The target was an ACT domain-containing protein from an Actinomycetota bacterium.

Target sequence: MNEFTVSIVGEDRPGIVADVTGALLEAGGNVENCRASILAGSFAMVLAVQVPEWVTDQDIVDLLAPTASGLGLSLGVRPAAPAAADEGRERCVITIYGADRPGIVHGAASALAEAGVNIVDLSSRLVGDPPIYVLGIEAELPDGMGPSGLEQAIRCPELAGLDMSVQSESERLL

Starting minibinder sequence: SISIKSLKKEVKEIKKKLKKISGKGAKVSEVKKKIKVAERLIEEAKNMPDKEKQVRLLKRIRALLKILLRAVQ

Here is the predicted structure of the unmutated complex.
């Protein structure tokens, strides 16, 4: 079996996921992982698909391009990277909230990068009136760092005065 | 060029090659299923009034048939 990553970006409309996954299924593809989001009217999706070994990346491009063109979407196809040897690294969820101001995401991301912390997922939104900024980060920690080390590493001037919580991913199981 | 006639010809060629390998591979059942999918899509394309949509469907069918042809080689 060959594995590819497929990315789809463009204007959001109903049926994109159904159309894309349907075309992949026609070619004997099995979608293993998929993540899709809508942001400001734009649709973005990344998926991992397993296909028979005789299916090439160009075959996937040729298969999906008519659908992507008909829906006005940009398409990317690349071989999937091999699994990393350090699977099972600790993951934590960081929640940051308070008054909105410029530089929150940049400051948090810069501090995490300096500490060798990988961002696996990131989302933000404004809620309420007056608006409260809420930033959620799923982080993959380097060996030897725990939740308290993560909390210390992410501190930076851009986050001053904001409320923060850090929780291990394993503790979120109920 | 891509046409319904040319795609039907490719389906016949794939079926012919599939019969030659039917006693050799575990994948024959999957190829047979996908040939049926291709035939259904060709019929859909025949009845499609929007030419731009028809051309996109024909290109998708051709991509599928190319994959199936490789599977039987």
């Amino acid at each position: 079996m060959n594995e590819f990553t497929v990315s789809i970006v463009g204007e959001d409309r109903p049926g994109i996921v159904a159309d894309v996954t349907g075309a992949l299924l026609e070619a004997g593809g099995n979608v293993e992982n998929c993540r899709a989001s809508i942001l400001a009217g734009s649709f973005a999706m990344v998926l991992a698909v397993q296909v028979p070994e005789w299916v090439t990346d160009q075959d996937i491009v040729d298969l999906l391009a008519p659908t992507a063109s008909g829906l006005g979407l940009s398409l990317g196809v690349r071989p999937a990277a091999p699994a990393a040897a350090d699977e099972g690294r600790e993951r934590c969820v960081i929640t940051i909230y308070g008054a909105d101001r410029p530089g929150i995401v940049h400051g948090a991301a810069s501090a995490l990068a300096e500490a060798g912390v990988n961002i696996v997922d990131l989302s933000s939104r404004l809620v309420g009136d007056p608006p409260i900024y809420v930033l959620g980060i799923e982080a993959e920690l380097p060996d030897g760092m725990g939740p308290s080390g993560l909390e210390q590493a992410i501190r930076c001037p851009e986050l001053a005065g904001l409320d923060m919580s850090v929780q291990s991913e394993s503790e979120r199981l109920l | 060029s891509i046409s319904i006639k040319s795609l039907k010809k490719e389906v016949k060629e794939i079926k012919k090659k599939l019969k030659k390998i039917s006693g050799k591979g575990a994948k024959v059942s999957e190829v047979k299923k996908k040939i049926k999918v291709a035939e259904r899509l060709i019929e859909e394309a025949k009845n499609m009034p929007d030419k731009e949509k028809q051309v996109r469907l024909l290109k998708r069918i051709r991509a599928l048939l190319k994959i199936l042809l490789r599977a039987v080689q």

Every structure and binding outcome here was computed, and none was measured.

## Mutant 1

The first mutant changed the binder's third helix: K to G at position 66 and A to E at position 71. K66 had formed a salt bridge with target D62, and A71 had rested against target W54. Following these substitutions, the binder was predicted to bind far less tightly than the starting design, which remained the reference. No reliable bound structure emerged. A lost charge pair, a helix loosened by glycine, or an acid beside tryptophan could each have contributed.

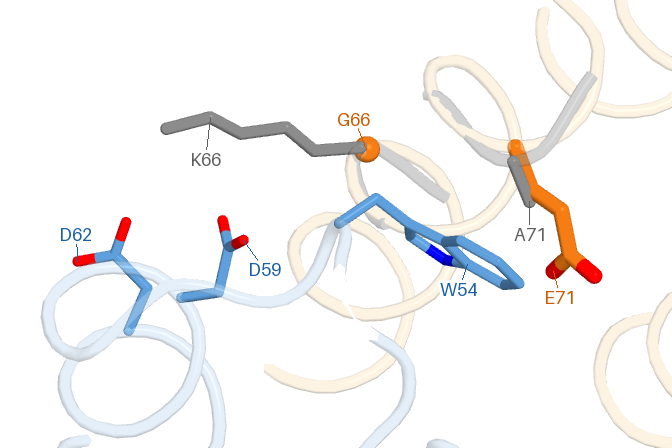
K to G at position 66 and A to E at position 71, with old side chains gray, new ones orange, and target W54, D59 and D62 blue. Only one of the repeated predictions is pictured each time, with dashes for its possible hydrogen bonds; some don't hold up in repeat predictions, and the text doesn't count them.

## Mutant 2

Next came K to H at position 34 and R to M at position 70. K34 had touched target E26 and hydrogen-bonded to the backbone of target L25. R70 had lain against target W54, hydrogen-bonded to its backbone, and paired with target D59. Set against the reference, this mutant was a weaker predicted binder and was dropped. Its placement was uncertain, but methionine could supply neither of arginine's polar interactions, a plausible cost.

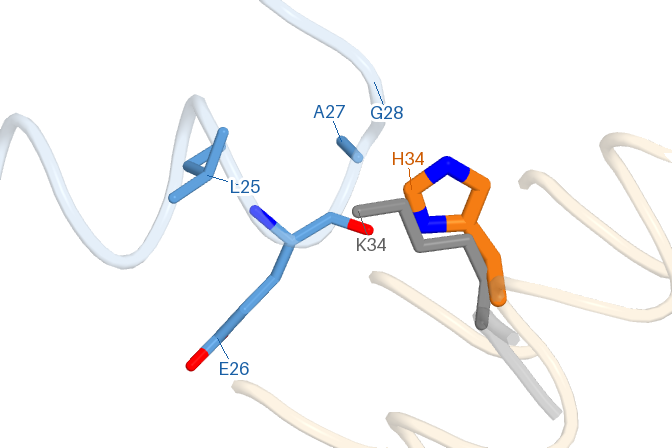
K to H at position 34, with target L25, E26, A27 and G28.

## Mutant 3

V to I at position 37 was combined with R to L at position 70. V37 had touched target E26, while R70 had engaged target W54 and D59. Predicted binding was worse than that of the reference, which stayed. The complex could not be modelled reliably, though losing the positive charge at position 70 was again a suspect.

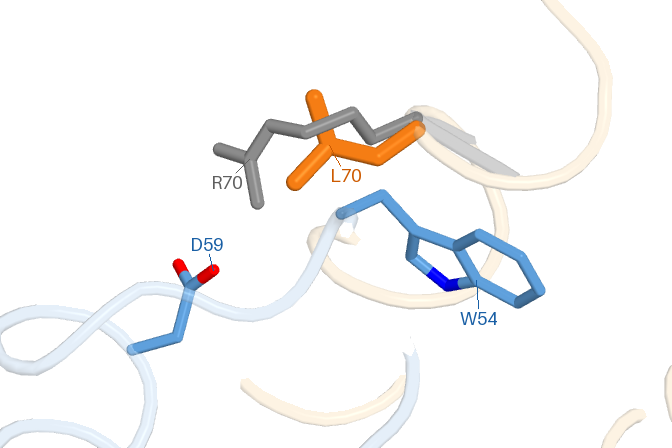
R to L at position 70, overlaid on the reference pose, with target W54 and D59.

## Mutant 4

Here the substitutions were R to E at position 56 and A to T at position 71. R56 had leaned on target P66 and G70, and A71 on target W54. When both were introduced, computed binding declined, and neither was kept. No dependable geometry was available to separate the charge reversal from threonine's extra bulk and poorer fit to a helix.

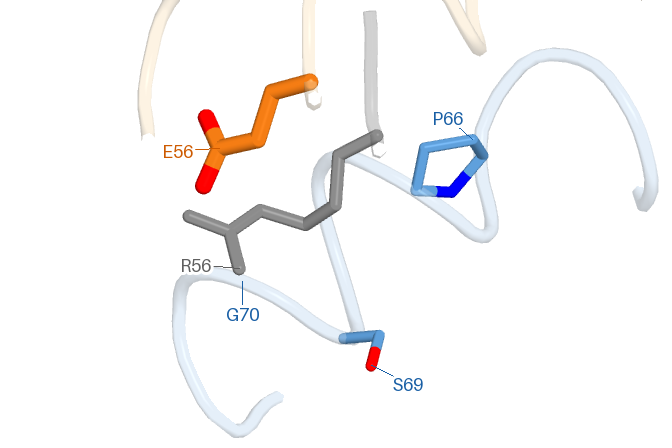
R to E at position 56, with target P66, S69 and G70.

## Mutant 5

This mutant carried K to N at position 27 and I to R at position 67. K27 had touched target W54, and I67 had sat against target V55 and D59. In predicted binding, this was a large step backward, and the reference stood. The binder found no clear placement. Arginine may have been unwelcome against the nonpolar target V55, even with an aspartate nearby.

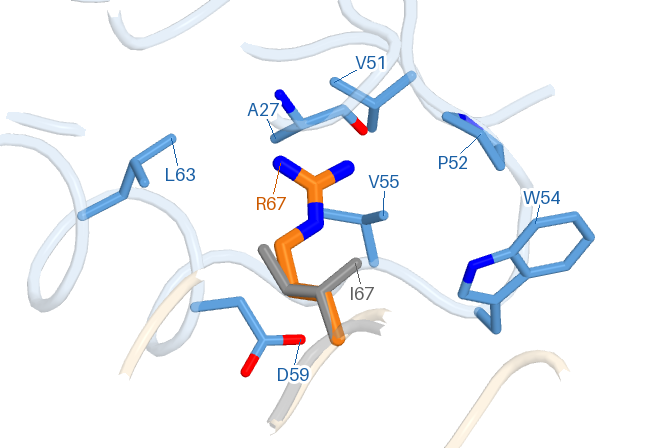
I to R at position 67, overlaid on the reference pose, with target W54, V55, D59 and L63.

## Mutant 6

E to M at position 30 came with R to K at position 70. E30 had made no consistent target contact, whereas R70 had engaged target W54 and D59. Following these substitutions, the binder was expected to bind more tightly, and it became the reference.

M30 now lay against target W54. K70 kept the salt bridge to target D59 without arginine's backbone hydrogen bond, and binder I67 lost touch with target V55. A flexible, nonpolar methionine probably suited the tryptophan ring while lysine preserved the charge, although neither substitution was tested alone.

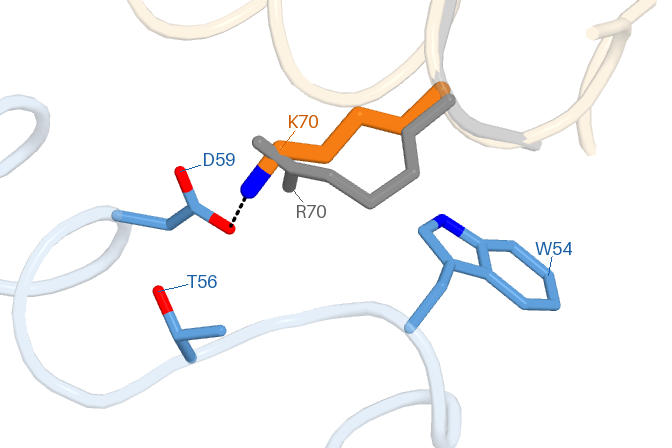
R to K at position 70, with target W54, T56 and D59.

## Mutant 7

The substitutions were K to Q at positions 17 and 34, V to Q at position 37, and R to K at position 60. K17 had lacked a regular target partner. K34 had engaged target L25 and E26, V37 had touched that glutamate, and R60 had formed a salt bridge with it. Modelled binding was better than that of the reference, so all four were carried forward.

Q34 hydrogen-bonded to the backbone of target A27, and Q37 rested on target E26. K60 kept the salt bridge and also reached target P66, while binder M30 gained target P52. Q17 stayed uninvolved. A better fit around target E26 seemed likely, but no single substitution could take the credit.

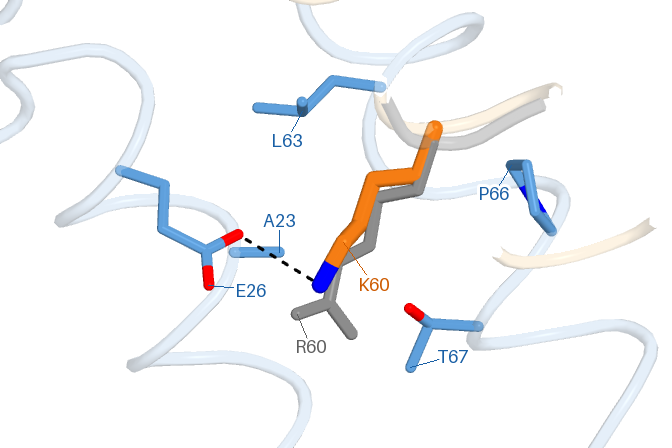
R to K at position 60, with target A23, E26, L63 and P66.

## Mutant 8

This mutant combined M to L at position 30, R to Q at position 56, K to R at position 59 and I to M at position 67. In that order, the old residues had touched target P52 and W54, P66 and G70, P66, and D59. Compared with the reference, it was a weaker predicted binder and was set aside.

L30 and R59 kept the same partners, while Q56 only grazed its own. M67 spread across target A27, V55, D59 and L63, and binder V31 and L64 gained contacts too. With so much added packing, the contacts did not readily explain the decline.

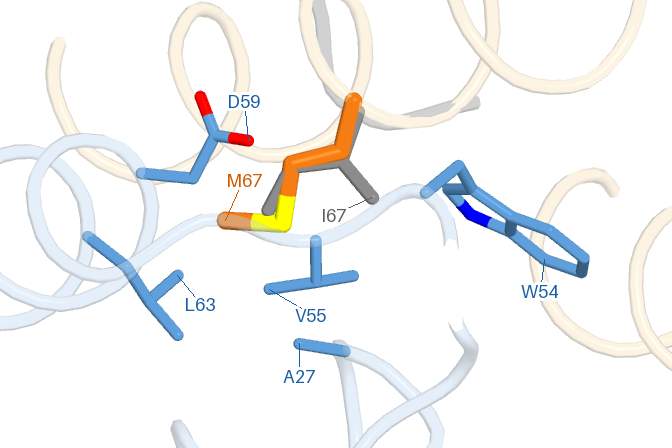
I to M at position 67, with target A27, V55, D59 and L63.

## Mutant 9

Next were K to Y at position 27, R to N at position 40, R to M at position 56 and I to V at position 67. K27 had touched target W54, R40 had brushed target E26, R56 had met target P66 and G70, and I67 had met target D59. When these entered the reference, predicted binding fell sharply, and they were discarded. No trustworthy complex resulted. Removing three positive charges facing an acidic surface was one possible cause.

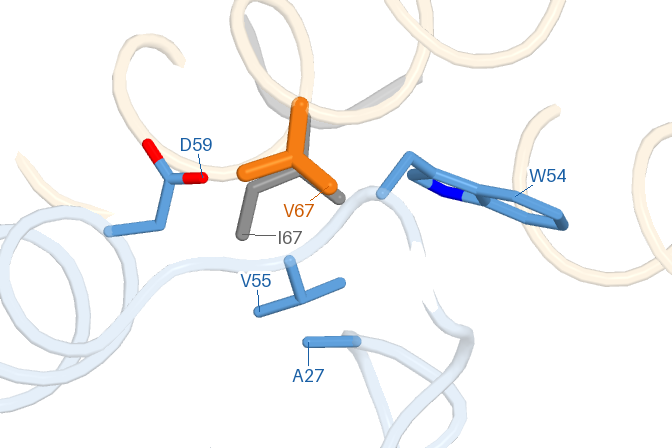
I to V at position 67, overlaid on the reference pose, with target A27, W54, V55 and D59.

## Mutant 10

K to E at position 9 accompanied K to H at position 60. K9 had made no lasting target contact, while K60 had paired with target E26 and touched target P66. For computed binding, this was a step backward, and the reference was retained.

H60 touched target A23, L63 and P66, and hydrogen-bonded to target E26 and the L63 backbone. Yet the salt bridge was gone, suggesting that a mostly neutral histidine could not replace the charge. E9 remained off the interface, though its charge reversal might also have mattered.

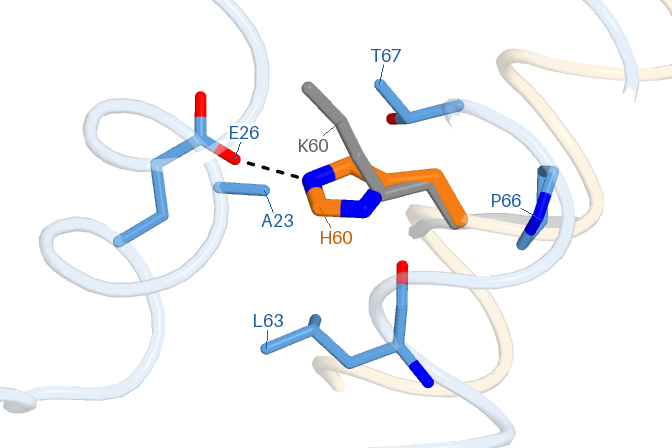
K to H at position 60, with target A23, E26, L63 and P66.

## Mutant 11

Then came R to N at position 56 and L to V at position 68. R56 had lain against target P66 and G70, and L68 had lacked a steady target partner. Following these substitutions, the binder was predicted to hold the target more tightly, and it became the reference. N56 only skimmed target P66 and G70, and V68 made no consistent contact, so the interactions at these positions left the gain unexplained.

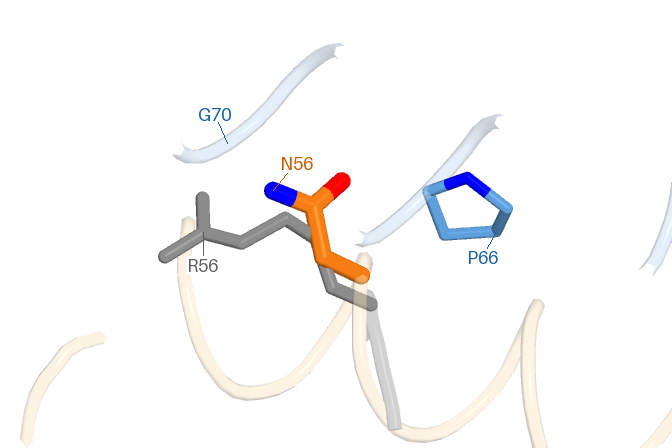
R to N at position 56, with target P66 and G70.

## Mutant 12

M to V at position 30 was paired with A to Y at position 63. M30 had covered target P52 and W54, and binder A63 had nestled against target D62 and L63. Set against the reference, this was a far weaker predicted binder and was not kept.

V30 reached only target W54. Y63 added target P66, but binder K60 lost that proline and binder K70 lost target W54. The bulky ring may have nudged the helix out of position, while valine was perhaps too short.

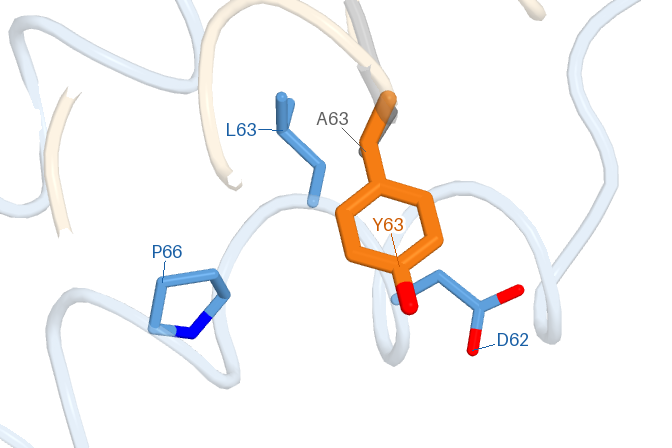
A to Y at position 63, with target D62, L63 and P66.

## Mutant 13

This mutant brought Q to A at position 34, K to Y at position 60, I to V at position 67 and A to M at position 71. In the current reference, Q34 hydrogen-bonded to the backbone of target E26, and K60 paired with that glutamate and touched target P66. I67 met target V55 and D59, and A71 met target W54. Predicted binding was far worse than that of the reference, which stayed. No convincing arrangement emerged, though removing the side chains behind that hydrogen bond and salt bridge plausibly contributed.

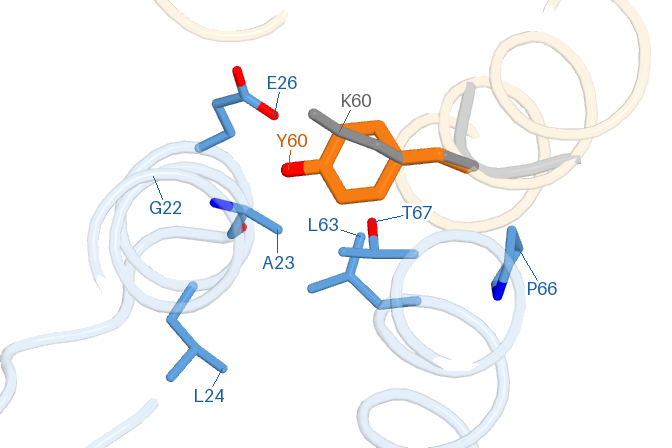
K to Y at position 60, overlaid on the reference pose, with target A23, E26, L63 and P66.

## Mutant 14

Two binder neighbors changed: A to N at position 63 and L to M at position 64. The alanine had contacted target D62 and L63, and the leucine target E26 and A27. When both were introduced, modelled binding declined steeply, and neither was carried forward. The bound geometry was unresolved. As with tyrosine, position 63 may have lacked room for the larger residue, but methionine could have shared the blame.

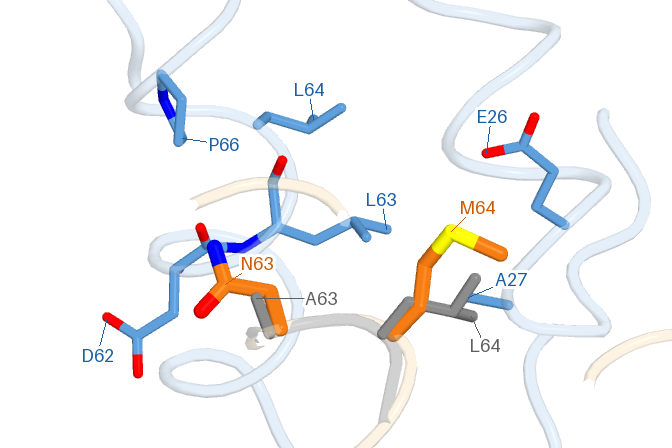
A to N at position 63 and L to M at position 64, overlaid on the reference pose, with target E26, A27, D62 and L63.

## Mutant 15

L to N at position 64 came with A to G at position 71. Binder L64 had rested on target E26 and A27, and A71 on target W54. In terms of predicted binding, this was a major setback, leaving the reference unchanged. There was no reliable complex to inspect. Both substitutions removed nonpolar surface and introduced poorer helix formers, either of which could have hurt.

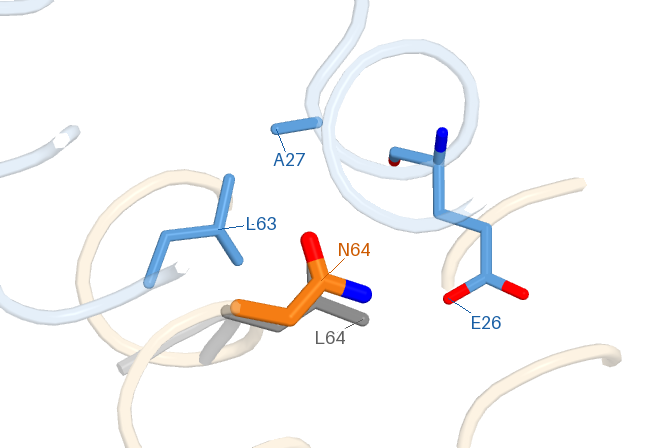
L to N at position 64, with target E26, A27 and L63.

## Mutant 16

The substitutions were Q to E at position 37, L to F at position 41, N to G at position 56 and I to M at position 67. Q37 had touched and hydrogen-bonded to target E26, which L41 had merely brushed. N56 had grazed target P66 and G70, and I67 had contacted target V55 and D59. With these substitutions, the binder was expected to bind far less tightly, and the reference held. Its placement was unclear, but repulsion between binder E37 and target E26 was one candidate explanation.

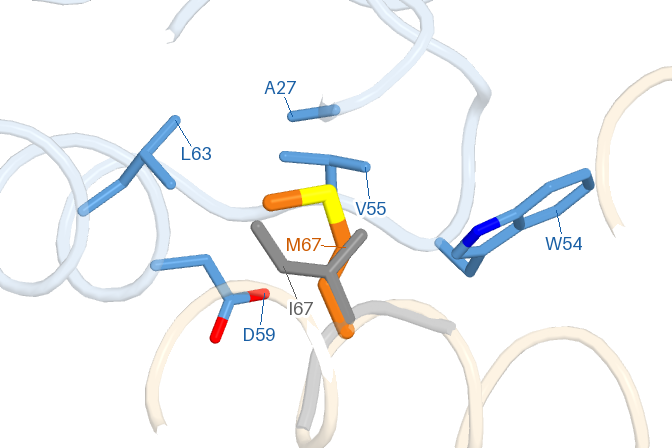
I to M at position 67, overlaid on the reference pose, with target A27, V55, D59 and L63.

## Mutant 17

Q to F at position 37 was joined by K to E at position 70. Q37 had hydrogen-bonded to target E26, while K70 had touched target W54 and paired with target D59. Against the reference, this mutant was a much weaker predicted binder and was dropped. No dependable structure emerged. The likely costs were a ring unable to make glutamine's hydrogen bond and a negative charge facing target D59.

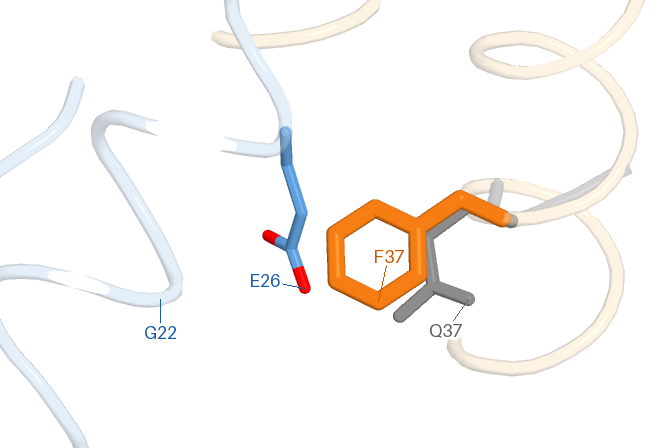
Q to F at position 37, overlaid on the reference pose, with target G22 and E26.

## What the predictions favored

The best design was mutant 11, predicted to bind far better than the start. It carried M30 and K70 from mutant 6, Q17, Q34, Q37 and K60 from mutant 7, and its own N56 and V68.

Final sequence: SISIKSLKKEVKEIKKQLKKISGKGAKVSMVKKQIKQAERLIEEAKNMPDKEKQVNLLKKIRALLKIVLKAVQ

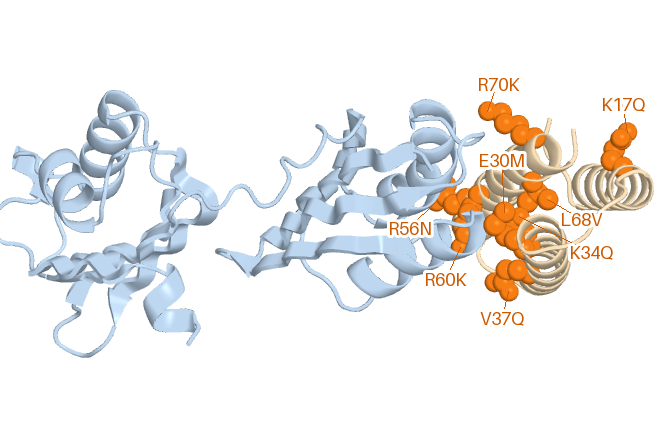
The whole final complex, with the target pale blue, the binder pale orange, and side chains that differ from the start as orange spheres.

The binder's second and third helices carried a confidently modelled interface. Because substitutions always came in groups, the preferences at each position remained inferences.

Opposite the target's acids, the predictions favored positive charge, with K60 pairing with target E26 and K70 with target D59. They also favored neutral hydrogen-bond donors, with Q34 reaching the backbone of target E26 and Q37 its side chain. Around target W54, they favored a long, nonpolar M30 that also reached target P52, alongside binder K27, K70 and a small A71. Along the third helix, they favored a compact A63 against target D62 and L63, a hydrophobic L64 against target E26 and A27, and I67 against target V55 and D59. Binder K59 and K60 rested on target P66.

The predictions argued against removing the positive charge at binder positions 60 or 70, placing an acidic or hydrophobic residue at 37, enlarging A63, or replacing L64, I67 or A71. Extra contacts alone did not ensure better predicted binding, and the favored designs combined matched charges with side chains sized to fit.